A tyrosine stands on one of the helices of the target, an ATP-binding protein from Coriobacteriales, offering a broad aromatic ring tipped with a hydroxyl. The surrounding surface mixes greasy side chains with acidic ones.

The target sequence: MSQNVSITVPADPEYARPVRMLAANLAVLAGLSVEDVEDARMVAEEGFVWCCATEPDAVAIEFKVGEGNVAISYAFGPSELAEDDQTSTYAELILSAVCDECSYDEATRTLRLTKSADVADA

The starting binder, a nanobody numbered sequentially along its chain: QVQLQESGGGLVEAGGSLRLSCLGSGLDLSGWNVGWFRQAPGKEREFVASITRDGSYTNYADSVKGRFTISRDNAKNTVYLQMSSLKPEDTAVYYCAGRDWFEETVWGQGTQVTVSS

Backbone model:
């Protein structure tokens, strides 16, 4: 059974801390290992910062908390697309290395990240 | 004007150590998350290690865990990558990169690390 937690925050770096702390605590509720909780903390921040770089008015964030799984969806309001490939390259490399799944859907303006229990299952 | 500059690369024997430095020029790294990345010949650039702006969290690629350590010295405006137990497969151009919240992402020019067998 999964549970949804939703927040909407200004697209402002001061809110990265609340976002990563919520992600970490929800990862604990999902039963992720300490290492995976730290990964969830980091990817939540990087995802939020990437969304803020597109300069939306606000970022709507939905967390889907399941057994051994946390999915984070960032939905942007109206925003200007970022022109800086270096910013997207930076975020993509980190998110791809740490997340189990990372995708961006331009049509819905939604970034989705997933972190699941590690391969050890222990 | 605003730059990250890597140094400390070079040729080293397998099993050896190197320390890479990433110096901020024209920017204050204390407010930046910083990462190290590498690109070997014929391969895509890959993540190596990262450190948060307050230094509270570090992350490492599985291939380097236990051998590499990322750290920062904000008083010197520098981020380091201590590489130990180096292997030939660690041979690559190493880049540092960082980003402030809403500002541009800055990549360094890269420093070559070559590990001989």
């Amino acid at each position: 059974m999964s549970q949804n937690v939703s927040i909407t925050v200004p697209a402002d770096p001061e809110y990265a801390r609340p976002v990563r702390m919520l992600a970490a605590n929800l990862a604990v509720l999902a039963g992720l290992s300490v290492e995976d909780v730290e990964d969830a903390r980091m990817v939540a921040e990087e995802g939020f910062v990437w969304c803020c770089a597109t300069e939306p008015d606000a970022v709507a964030i939905e967390f889907k908390v399941g057994e051994g799984n946390v999915a984070i969806s960032y939905a942007f309001g109206p925003s200007e697309l970022a022109e800086d490939d270096q910013t997207s390259t930076y975020a993509e490399l980190i998110l791809s290395a740490v997340c189990d799944e990372c995708s961006y859907d331009e049509a819905t303006r939604t970034l989705r990240l997933t972190k699941s229990a590690d391969v050890a299952d222990a | 004007q605003v730059q990250l500059q890597e140094s400390g690369g070079g040729l080293v024997e397998a099993g050896g150590s190197l320390r890479l430095s990433c110096l901020g020029s024209g920017l204050d790294l204390s407010g930046w998350n910083v990462g190290w990345f590498r690109q070997a010949p014929g391969k895509e650039r890959e993540f190596v290690a990262s450190i948060t702006r307050d230094g509270s969290y570090t992350n490492y690629a599985d291939s380097v865990k236990g051998r590499f350590t990322i750290s920062r010295d904000n008083a010197k405006n520098t981020v380091y990558l201590q590489m130990s137990s180096l292997k030939p497969e660690d041979t690559a151009v190493y880049y540092c990169a960082g980003r402030d919240w809403f500002e541009e992402t800055v990549w360094g020019q890269g420093t070559q690390v070559t590990v001989s067998s």

All structures and binding effects here come from computation, and only experiments could confirm them. Each mutant is made from the best design so far, the incumbent, and compared with it. Edits are always in the binder, whose starting version cannot be placed reliably on the target.

Should a mutant with histidine in place of Arg99, in CDR3, be a priority to make?

Prediction: No, binding falls. Histidine is shorter than arginine and mostly uncharged, but neither design has a dependable placement, so contacts cannot explain the loss.

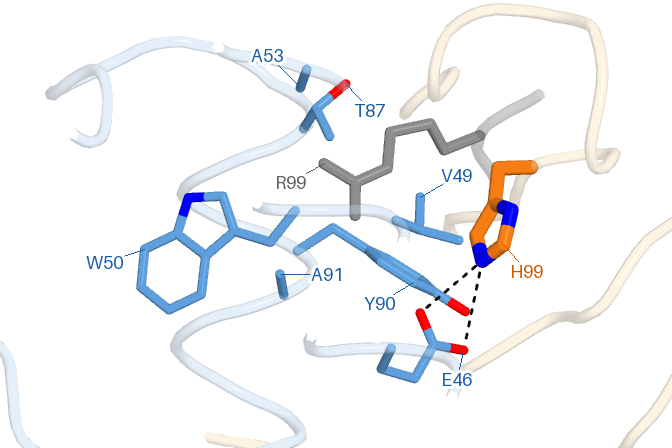
Histidine in place of Arg99 near target Glu46, Val49 and Tyr90, with the old side chain gray, the new one orange and target residues blue. Only one of the repeated predictions is pictured each time, with dashes for its possible hydrogen bonds; only those that persist from model to model count as bonds in the text.

Which binds more tightly, the incumbent or a mutant with aspartate in place of Gly98, in CDR3?

Prediction: The incumbent does. Both placements remain uncertain. Aspartate adds bulk and negative charge where there was no side chain, and either could be the cost.

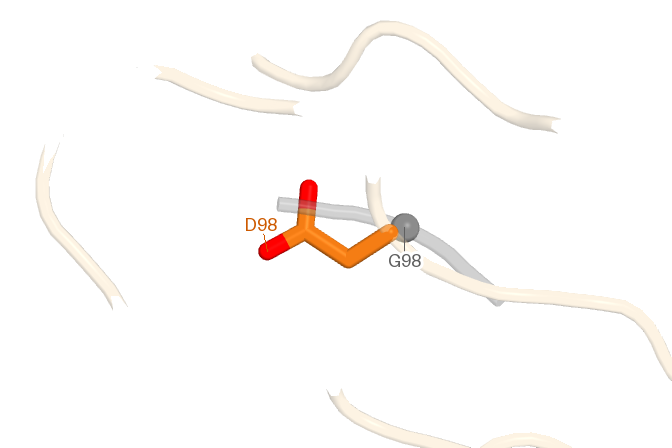
Aspartate in place of Gly98, with the old binder laid onto the new pose and no target residue close enough to draw.

True or false: valine in place of Gly35, in CDR1, would outperform the incumbent.

Prediction: False, it would underperform. The binder still finds no settled position, leaving no contacts to account for the result.

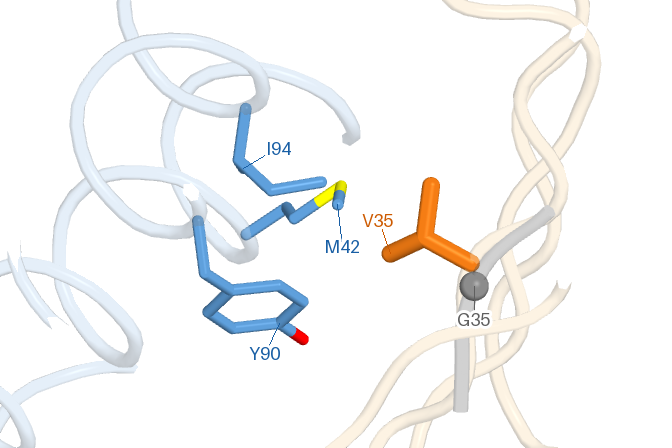
Valine in place of Gly35, with target Met42, Tyr90 and Ile94.

Claim: lysine in place of Glu104, in CDR3, makes a better binder. Agree or disagree?

Prediction: Agree, it binds better, and this mutant becomes the incumbent. The binder now has a defined placement, although Lys104 itself makes no persistent contact. Reversing a negative charge may ease the approach to an acidic surface.

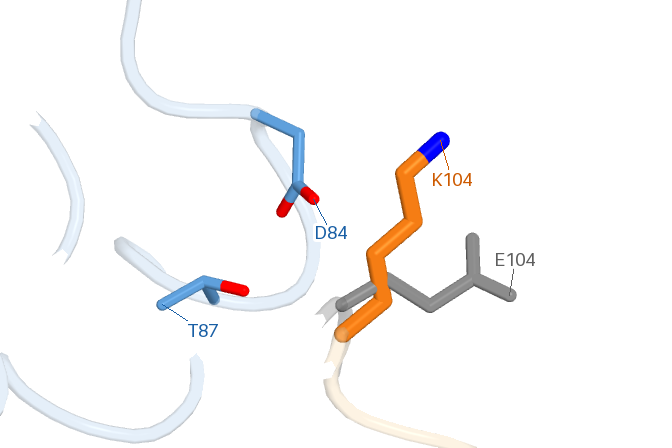
Lysine in place of Glu104, with target Asp84 and Thr87.

What is the net effect of phenylalanine in place of Tyr57, in CDR2?

Prediction: A net loss in binding. Tyr57 rests against target Glu38, Asp39 and Met42 and hydrogen-bonds to Asp39. Phenylalanine, lacking the hydroxyl, loses that bond and touches Glu38 and Arg41 instead. Binder Asn33 gains a hydrogen bond to target Glu45, and binder Trp107 meets target Leu93, but these apparently do not compensate.

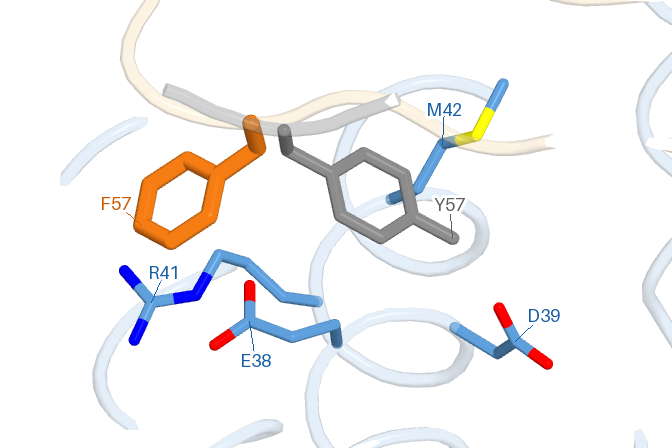
Phenylalanine in place of Tyr57, with target Glu38, Asp39, Arg41 and Met42.

Is a mutant with tyrosine in place of Ala97 and lysine in place of Arg99, both in CDR3, worth prioritizing?

Prediction: No, binding falls sharply. In the incumbent, both residues touch target Tyr90, and Arg99 also lies against Val49 and forms a salt bridge with Glu46. The mutant loses its defined placement, and this comparison cannot divide the blame between the edits.

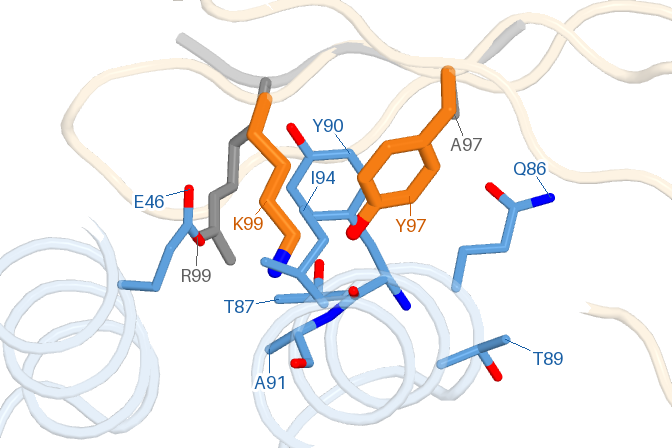
Tyrosine in place of Ala97 and lysine in place of Arg99, laid onto the earlier pose near target Glu46, Tyr90 and Ile94.

Compare the incumbent with a mutant carrying only phenylalanine in place of Ala97: which binds more tightly?

Prediction: The incumbent, by a wide margin. Alanine's methyl group sits against target Tyr90, whereas the mutant cannot be placed reliably. There is probably no room for a ring here, which would also fit the tyrosine result.

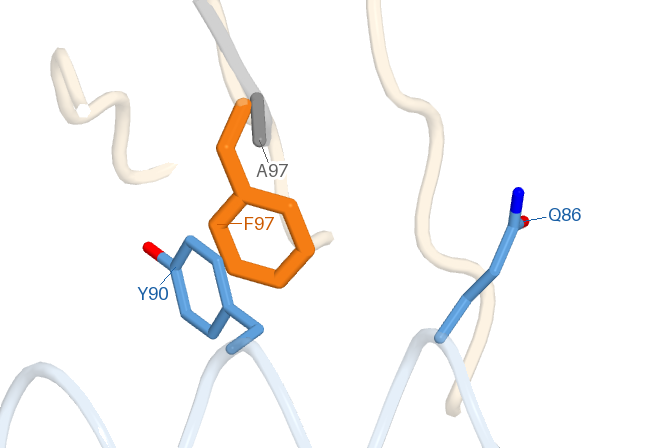
Phenylalanine in place of Ala97, laid onto the earlier pose beside target Gln86 and Tyr90.

True or false: serine in place of Tyr57, together with aspartate in place of Gly98, would beat the incumbent.

Prediction: False, it would fall far behind. The placement becomes uncertain. Serine is probably too short to reproduce tyrosine's contacts with target Glu38, Asp39 and Met42, while aspartate adds charge where glycine grazes target Tyr90. Either or both could be responsible.

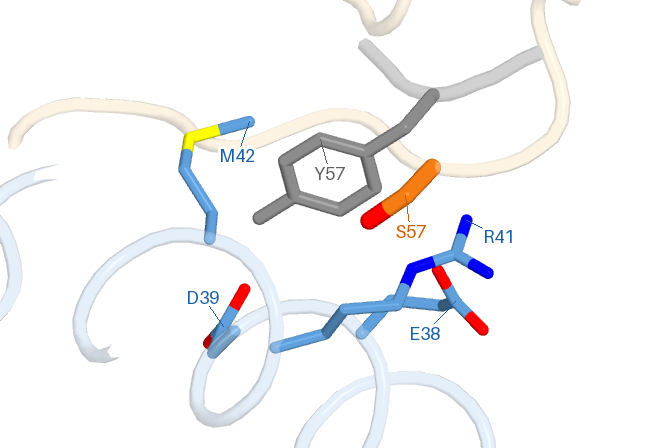
Serine in place of Tyr57, with target Glu38, Asp39, Arg41 and Met42.

Claim: lysine in place of Arg99, on its own, improves binding. Agree or disagree?

Prediction: Disagree; it binds far worse. The charge is preserved, yet the defined placement is lost, so this edit could have sunk the earlier pairing with Tyr97 unaided. Arginine's reach and flat guanidinium group may be what let it engage target Glu46, Val49 and Tyr90 together.

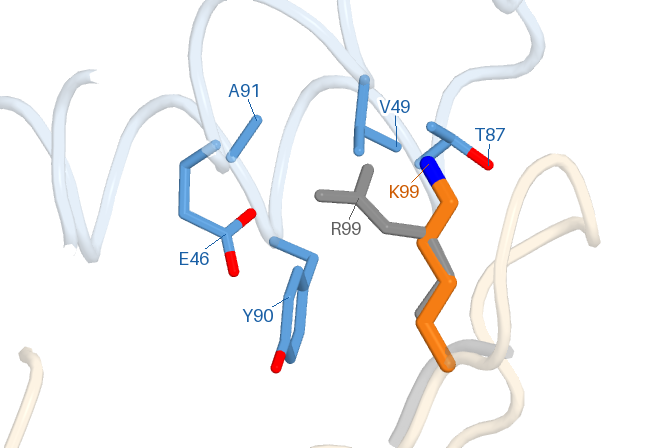
Lysine in place of Arg99, laid onto the earlier pose near target Glu46, Val49 and Tyr90.

What happens to binding overall with valine in place of Gly98?

Prediction: A large net loss. Glycine only brushes target Tyr90, yet valine leaves the binder without a clear position. Since both aspartate and valine do poorly, the loop may need glycine's small size or backbone freedom.

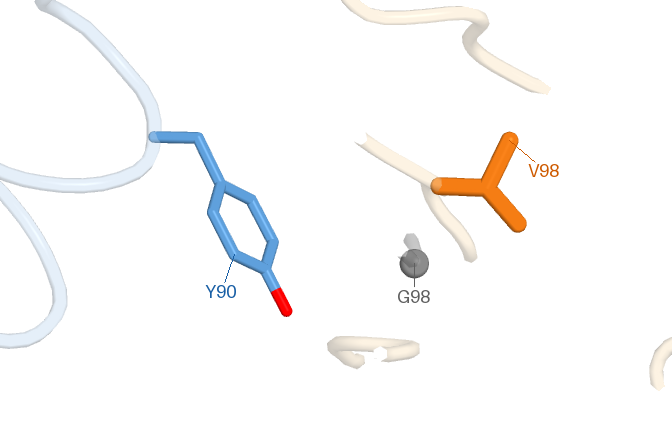
Valine in place of Gly98, beside target Tyr90.

Should proline in place of Phe102, in CDR3, move up the queue?

Prediction: No particular reason; binding is about unchanged, and the incumbent stays. Phenylalanine makes glancing contact with target Pro13, and proline sits more snugly against it. At this stage the position seems to accept either ring.

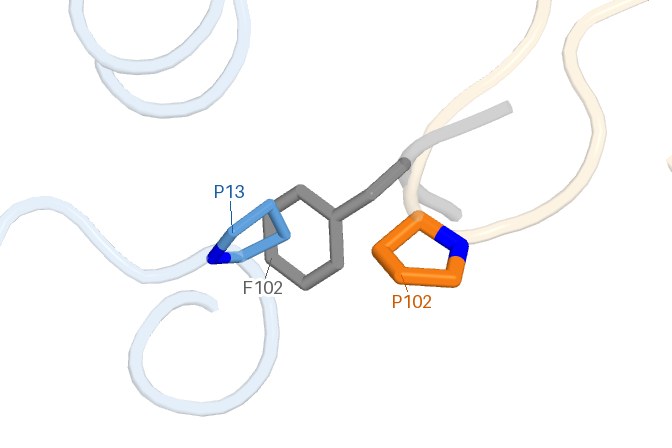
Proline in place of Phe102 beside target Pro13, with the old binder laid onto the new pose.

Which holds the target more tightly, the incumbent or a mutant with asparagine in place of Arg99?

Prediction: The incumbent, by far. Short, neutral asparagine cannot form the salt bridge to target Glu46, and the placement becomes unreliable. With histidine and lysine also losing, the preference appears specific to arginine.

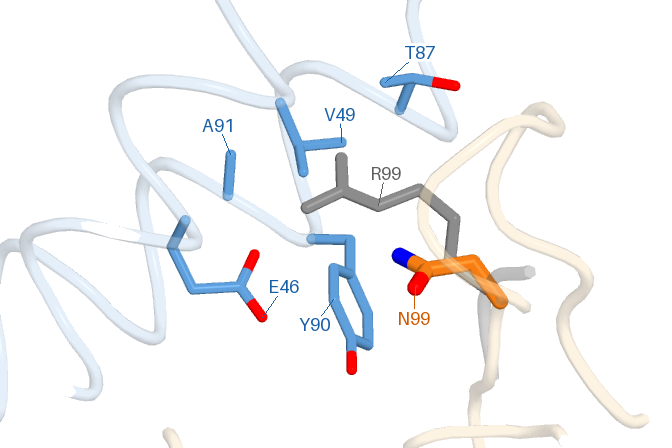
Asparagine in place of Arg99, laid onto the earlier pose near target Glu46, Val49 and Tyr90.

True or false: asparagine in place of Thr105, in CDR3, would outperform the incumbent.

Prediction: False, it would do much worse. Threonine nestles against target Gln86, Thr87 and Tyr90 and hydrogen-bonds to Thr87, while the mutant has no trustworthy placement. The longer, more polar amide may suit this spot poorly.

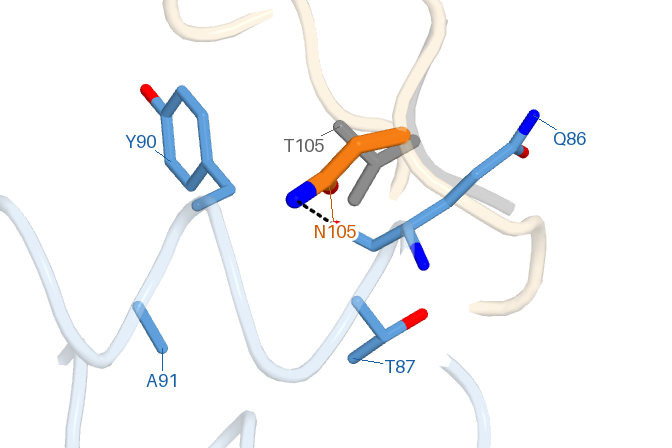
Asparagine in place of Thr105, with target Gln86, Thr87 and Tyr90.

Claim: tyrosine in place of Ser50, in CDR2, gives a better binder. Agree or disagree?

Prediction: Agree, it binds far better, and it becomes the incumbent, keeping Lys104. Serine scarcely reaches target Met42. Tyrosine lies against Met42, Glu46 and Ile94 and hydrogen-bonds to Glu46, so it plausibly fills a greasy gap while satisfying the acid beside it. Elsewhere, binder Asn33 gains a hydrogen bond to target Glu46 and, through its backbone, another to Tyr90, while binder Trp101 meets target Glu45.

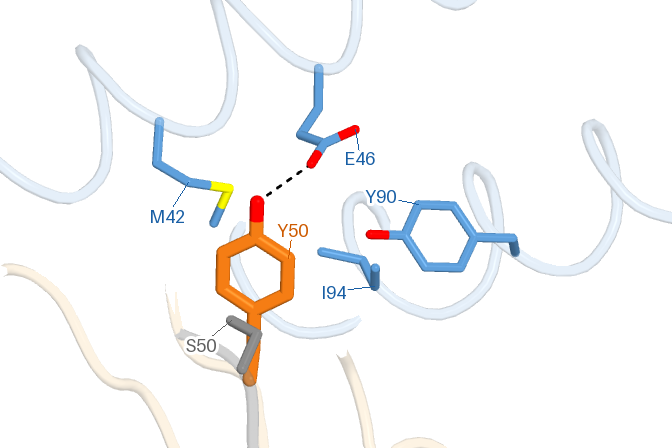
Tyrosine in place of Ser50, with target Met42, Glu46, Tyr90 and Ile94.

What is the net effect of aspartate in place of Gly98 combined with tyrosine in place of Thr105?

Prediction: A large net loss in binding. Aspartate, like glycine, only skims target Tyr90. Tyr105 still touches Thr87 and Tyr90 but gives up the Gln86 contact and the hydrogen bond to Thr87. The binder's recently gained Asn33 backbone bond and Trp101 contact with target Glu45 also disappear. Aspartate has already lost on its own, so tyrosine's share is unclear.

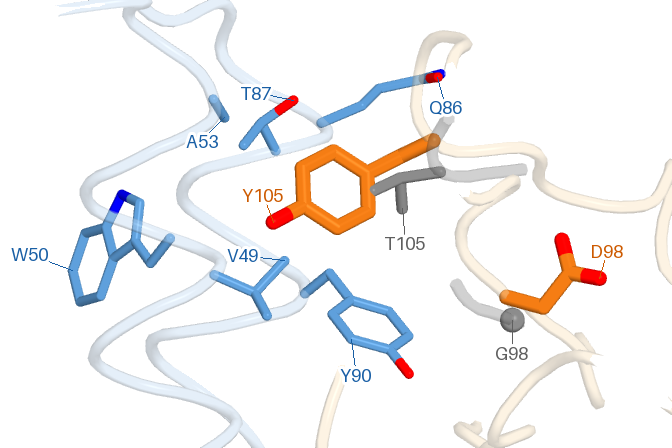
Tyrosine in place of Thr105 and aspartate in place of Gly98, with target Gln86, Thr87 and Tyr90.

Does tryptophan in place of Tyr57 deserve priority?

Prediction: No, binding falls. Tryptophan keeps the contacts with target Glu38, Asp39 and Met42, still hydrogen-bonds to Asp39, and even reaches Val98. The contacts do not explain the loss, though tyrosine's size and bonding geometry may simply fit better.

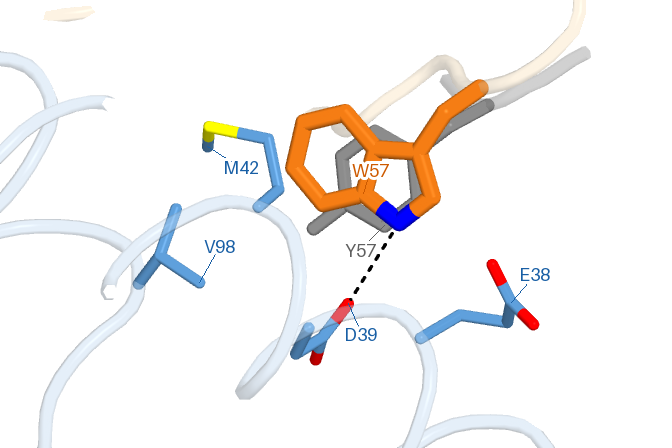
Tryptophan in place of Tyr57, with target Glu38, Asp39, Met42 and Val98.

With Tyr50 now present, which binds more tightly, the incumbent or a mutant with asparagine in place of Thr105?

Prediction: The incumbent, again by a wide margin. This time asparagine stays against target Gln86, Thr87 and Tyr90, trading the hydrogen bond to Thr87 for one to the Gln86 backbone. So small a shift hardly explains the drop, but burying an amide may be costly.

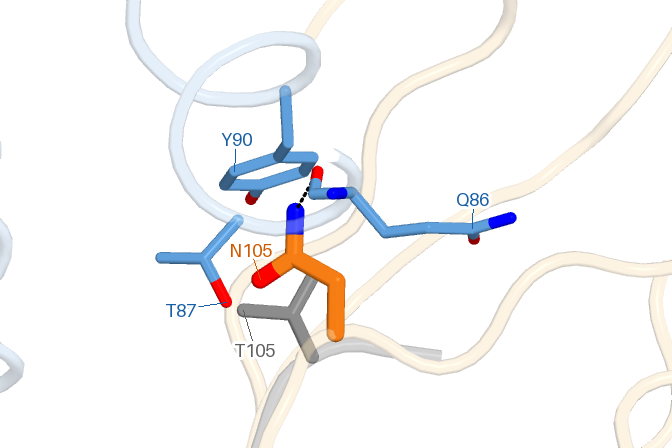
Asparagine in place of Thr105 in the Tyr50 design, with target Gln86, Thr87 and Tyr90.

True or false: valine in place of Thr105 would outdo the incumbent.

Prediction: False, the two would roughly tie, so the incumbent stays. Valine has threonine's shape without the hydroxyl. It keeps target Thr87 and Tyr90 but loses the hydrogen bond and the Gln86 contact, and binder Arg99 slips off Tyr90. The tie suggests that compact size matters more here than the hydroxyl.

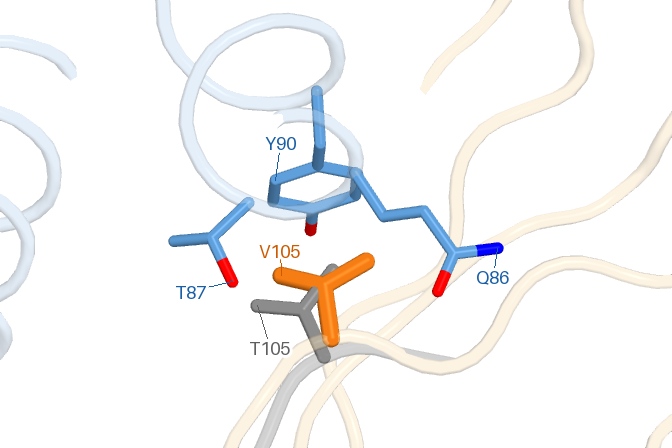
Valine in place of Thr105, with target Gln86, Thr87 and Tyr90.

Claim: proline in place of Asn33, in CDR1, together with alanine in place of Thr105, improves on the incumbent. Agree or disagree?

Prediction: Agree, it binds better, and both edits are kept. Proline surrenders asparagine's hydrogen bonds to target Glu46 and Tyr90 and only grazes those residues. Alanine leaves Gln86 but stays against Thr87 and Tyr90, bonding to Thr87 through its own backbone. New contacts join binder Trp101 to target Val49, binder Phe102 to target Ala11, and binder Lys104 to target Asp84. The loops may settle more closely, but neither edit can be credited alone.

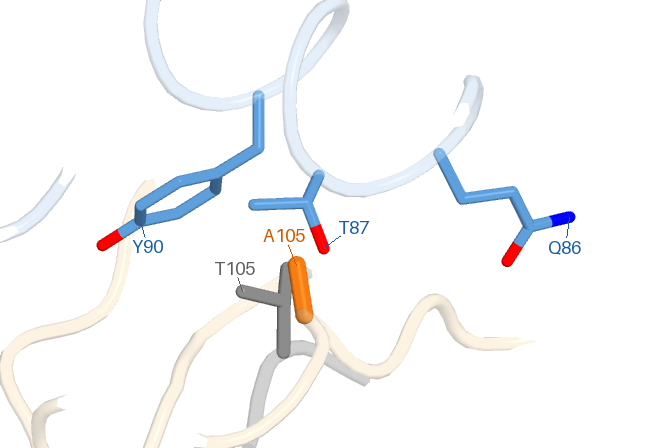
Alanine in place of Thr105, with target Gln86, Thr87 and Tyr90.

This mutant is the best design overall. It carries Pro33, Tyr50, Lys104 and Ala105, has a confidently modelled interface, and is predicted to bind far better than the start.

Its sequence: QVQLQESGGGLVEAGGSLRLSCLGSGLDLSGWPVGWFRQAPGKEREFVAYITRDGSYTNYADSVKGRFTISRDNAKNTVYLQMSSLKPEDTAVYYCAGRDWFEKAVWGQGTQVTVSS

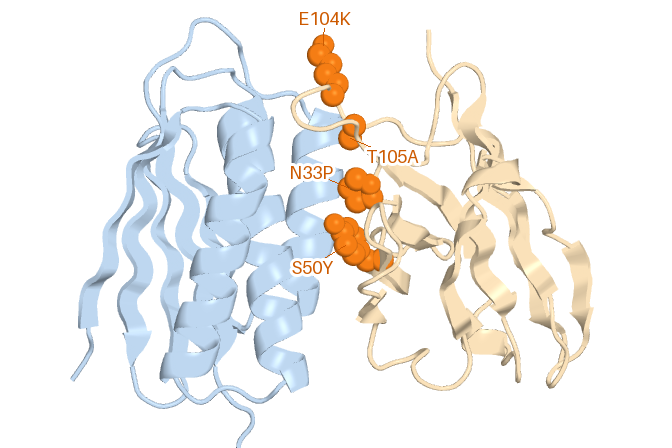
The whole final complex, with the target pale blue, the binder pale orange and the side chains that differ from the start as orange spheres.

The predictions favor a binder that closes around target Tyr90 and its neighbors Leu93 and Ile94. Binder framework residues Phe37, Arg45, Phe47 and Trp107 cover this helix, while CDR3 contributes Ala97, Arg99 and Ala105. Small residues are favored nearby: alanine at 97, glycine at 98, and alanine, threonine or valine at 105. Arginine is preferred at 99, although the final model shows it against target Val49 and Tyr90 without the earlier salt bridge.

Along the target's acidic helix, the models favor binder tyrosines at 50 and 57, each touching target Met42 and hydrogen-bonding to an acid, Glu46 and Asp39 respectively. Binder Arg53 pairs with target Glu45, and binder Asn59 also bonds to Asp39. Binder Trp101 and Phe102 cover the patch around target Pro13 and Val49, though proline at 102 tied in an earlier design. Lysine is favored over glutamate at binder position 104, near target Asp84, and proline at 33 is supported only alongside Ala105.

In the binder, the predictions argue against aromatic rings at 97, aspartate or valine at 98, histidine, lysine or asparagine at 99, asparagine at 105, and even aromatic substitutes for Tyr57. Valine at 35 also loses, though it is tested only before the binder has a defined placement.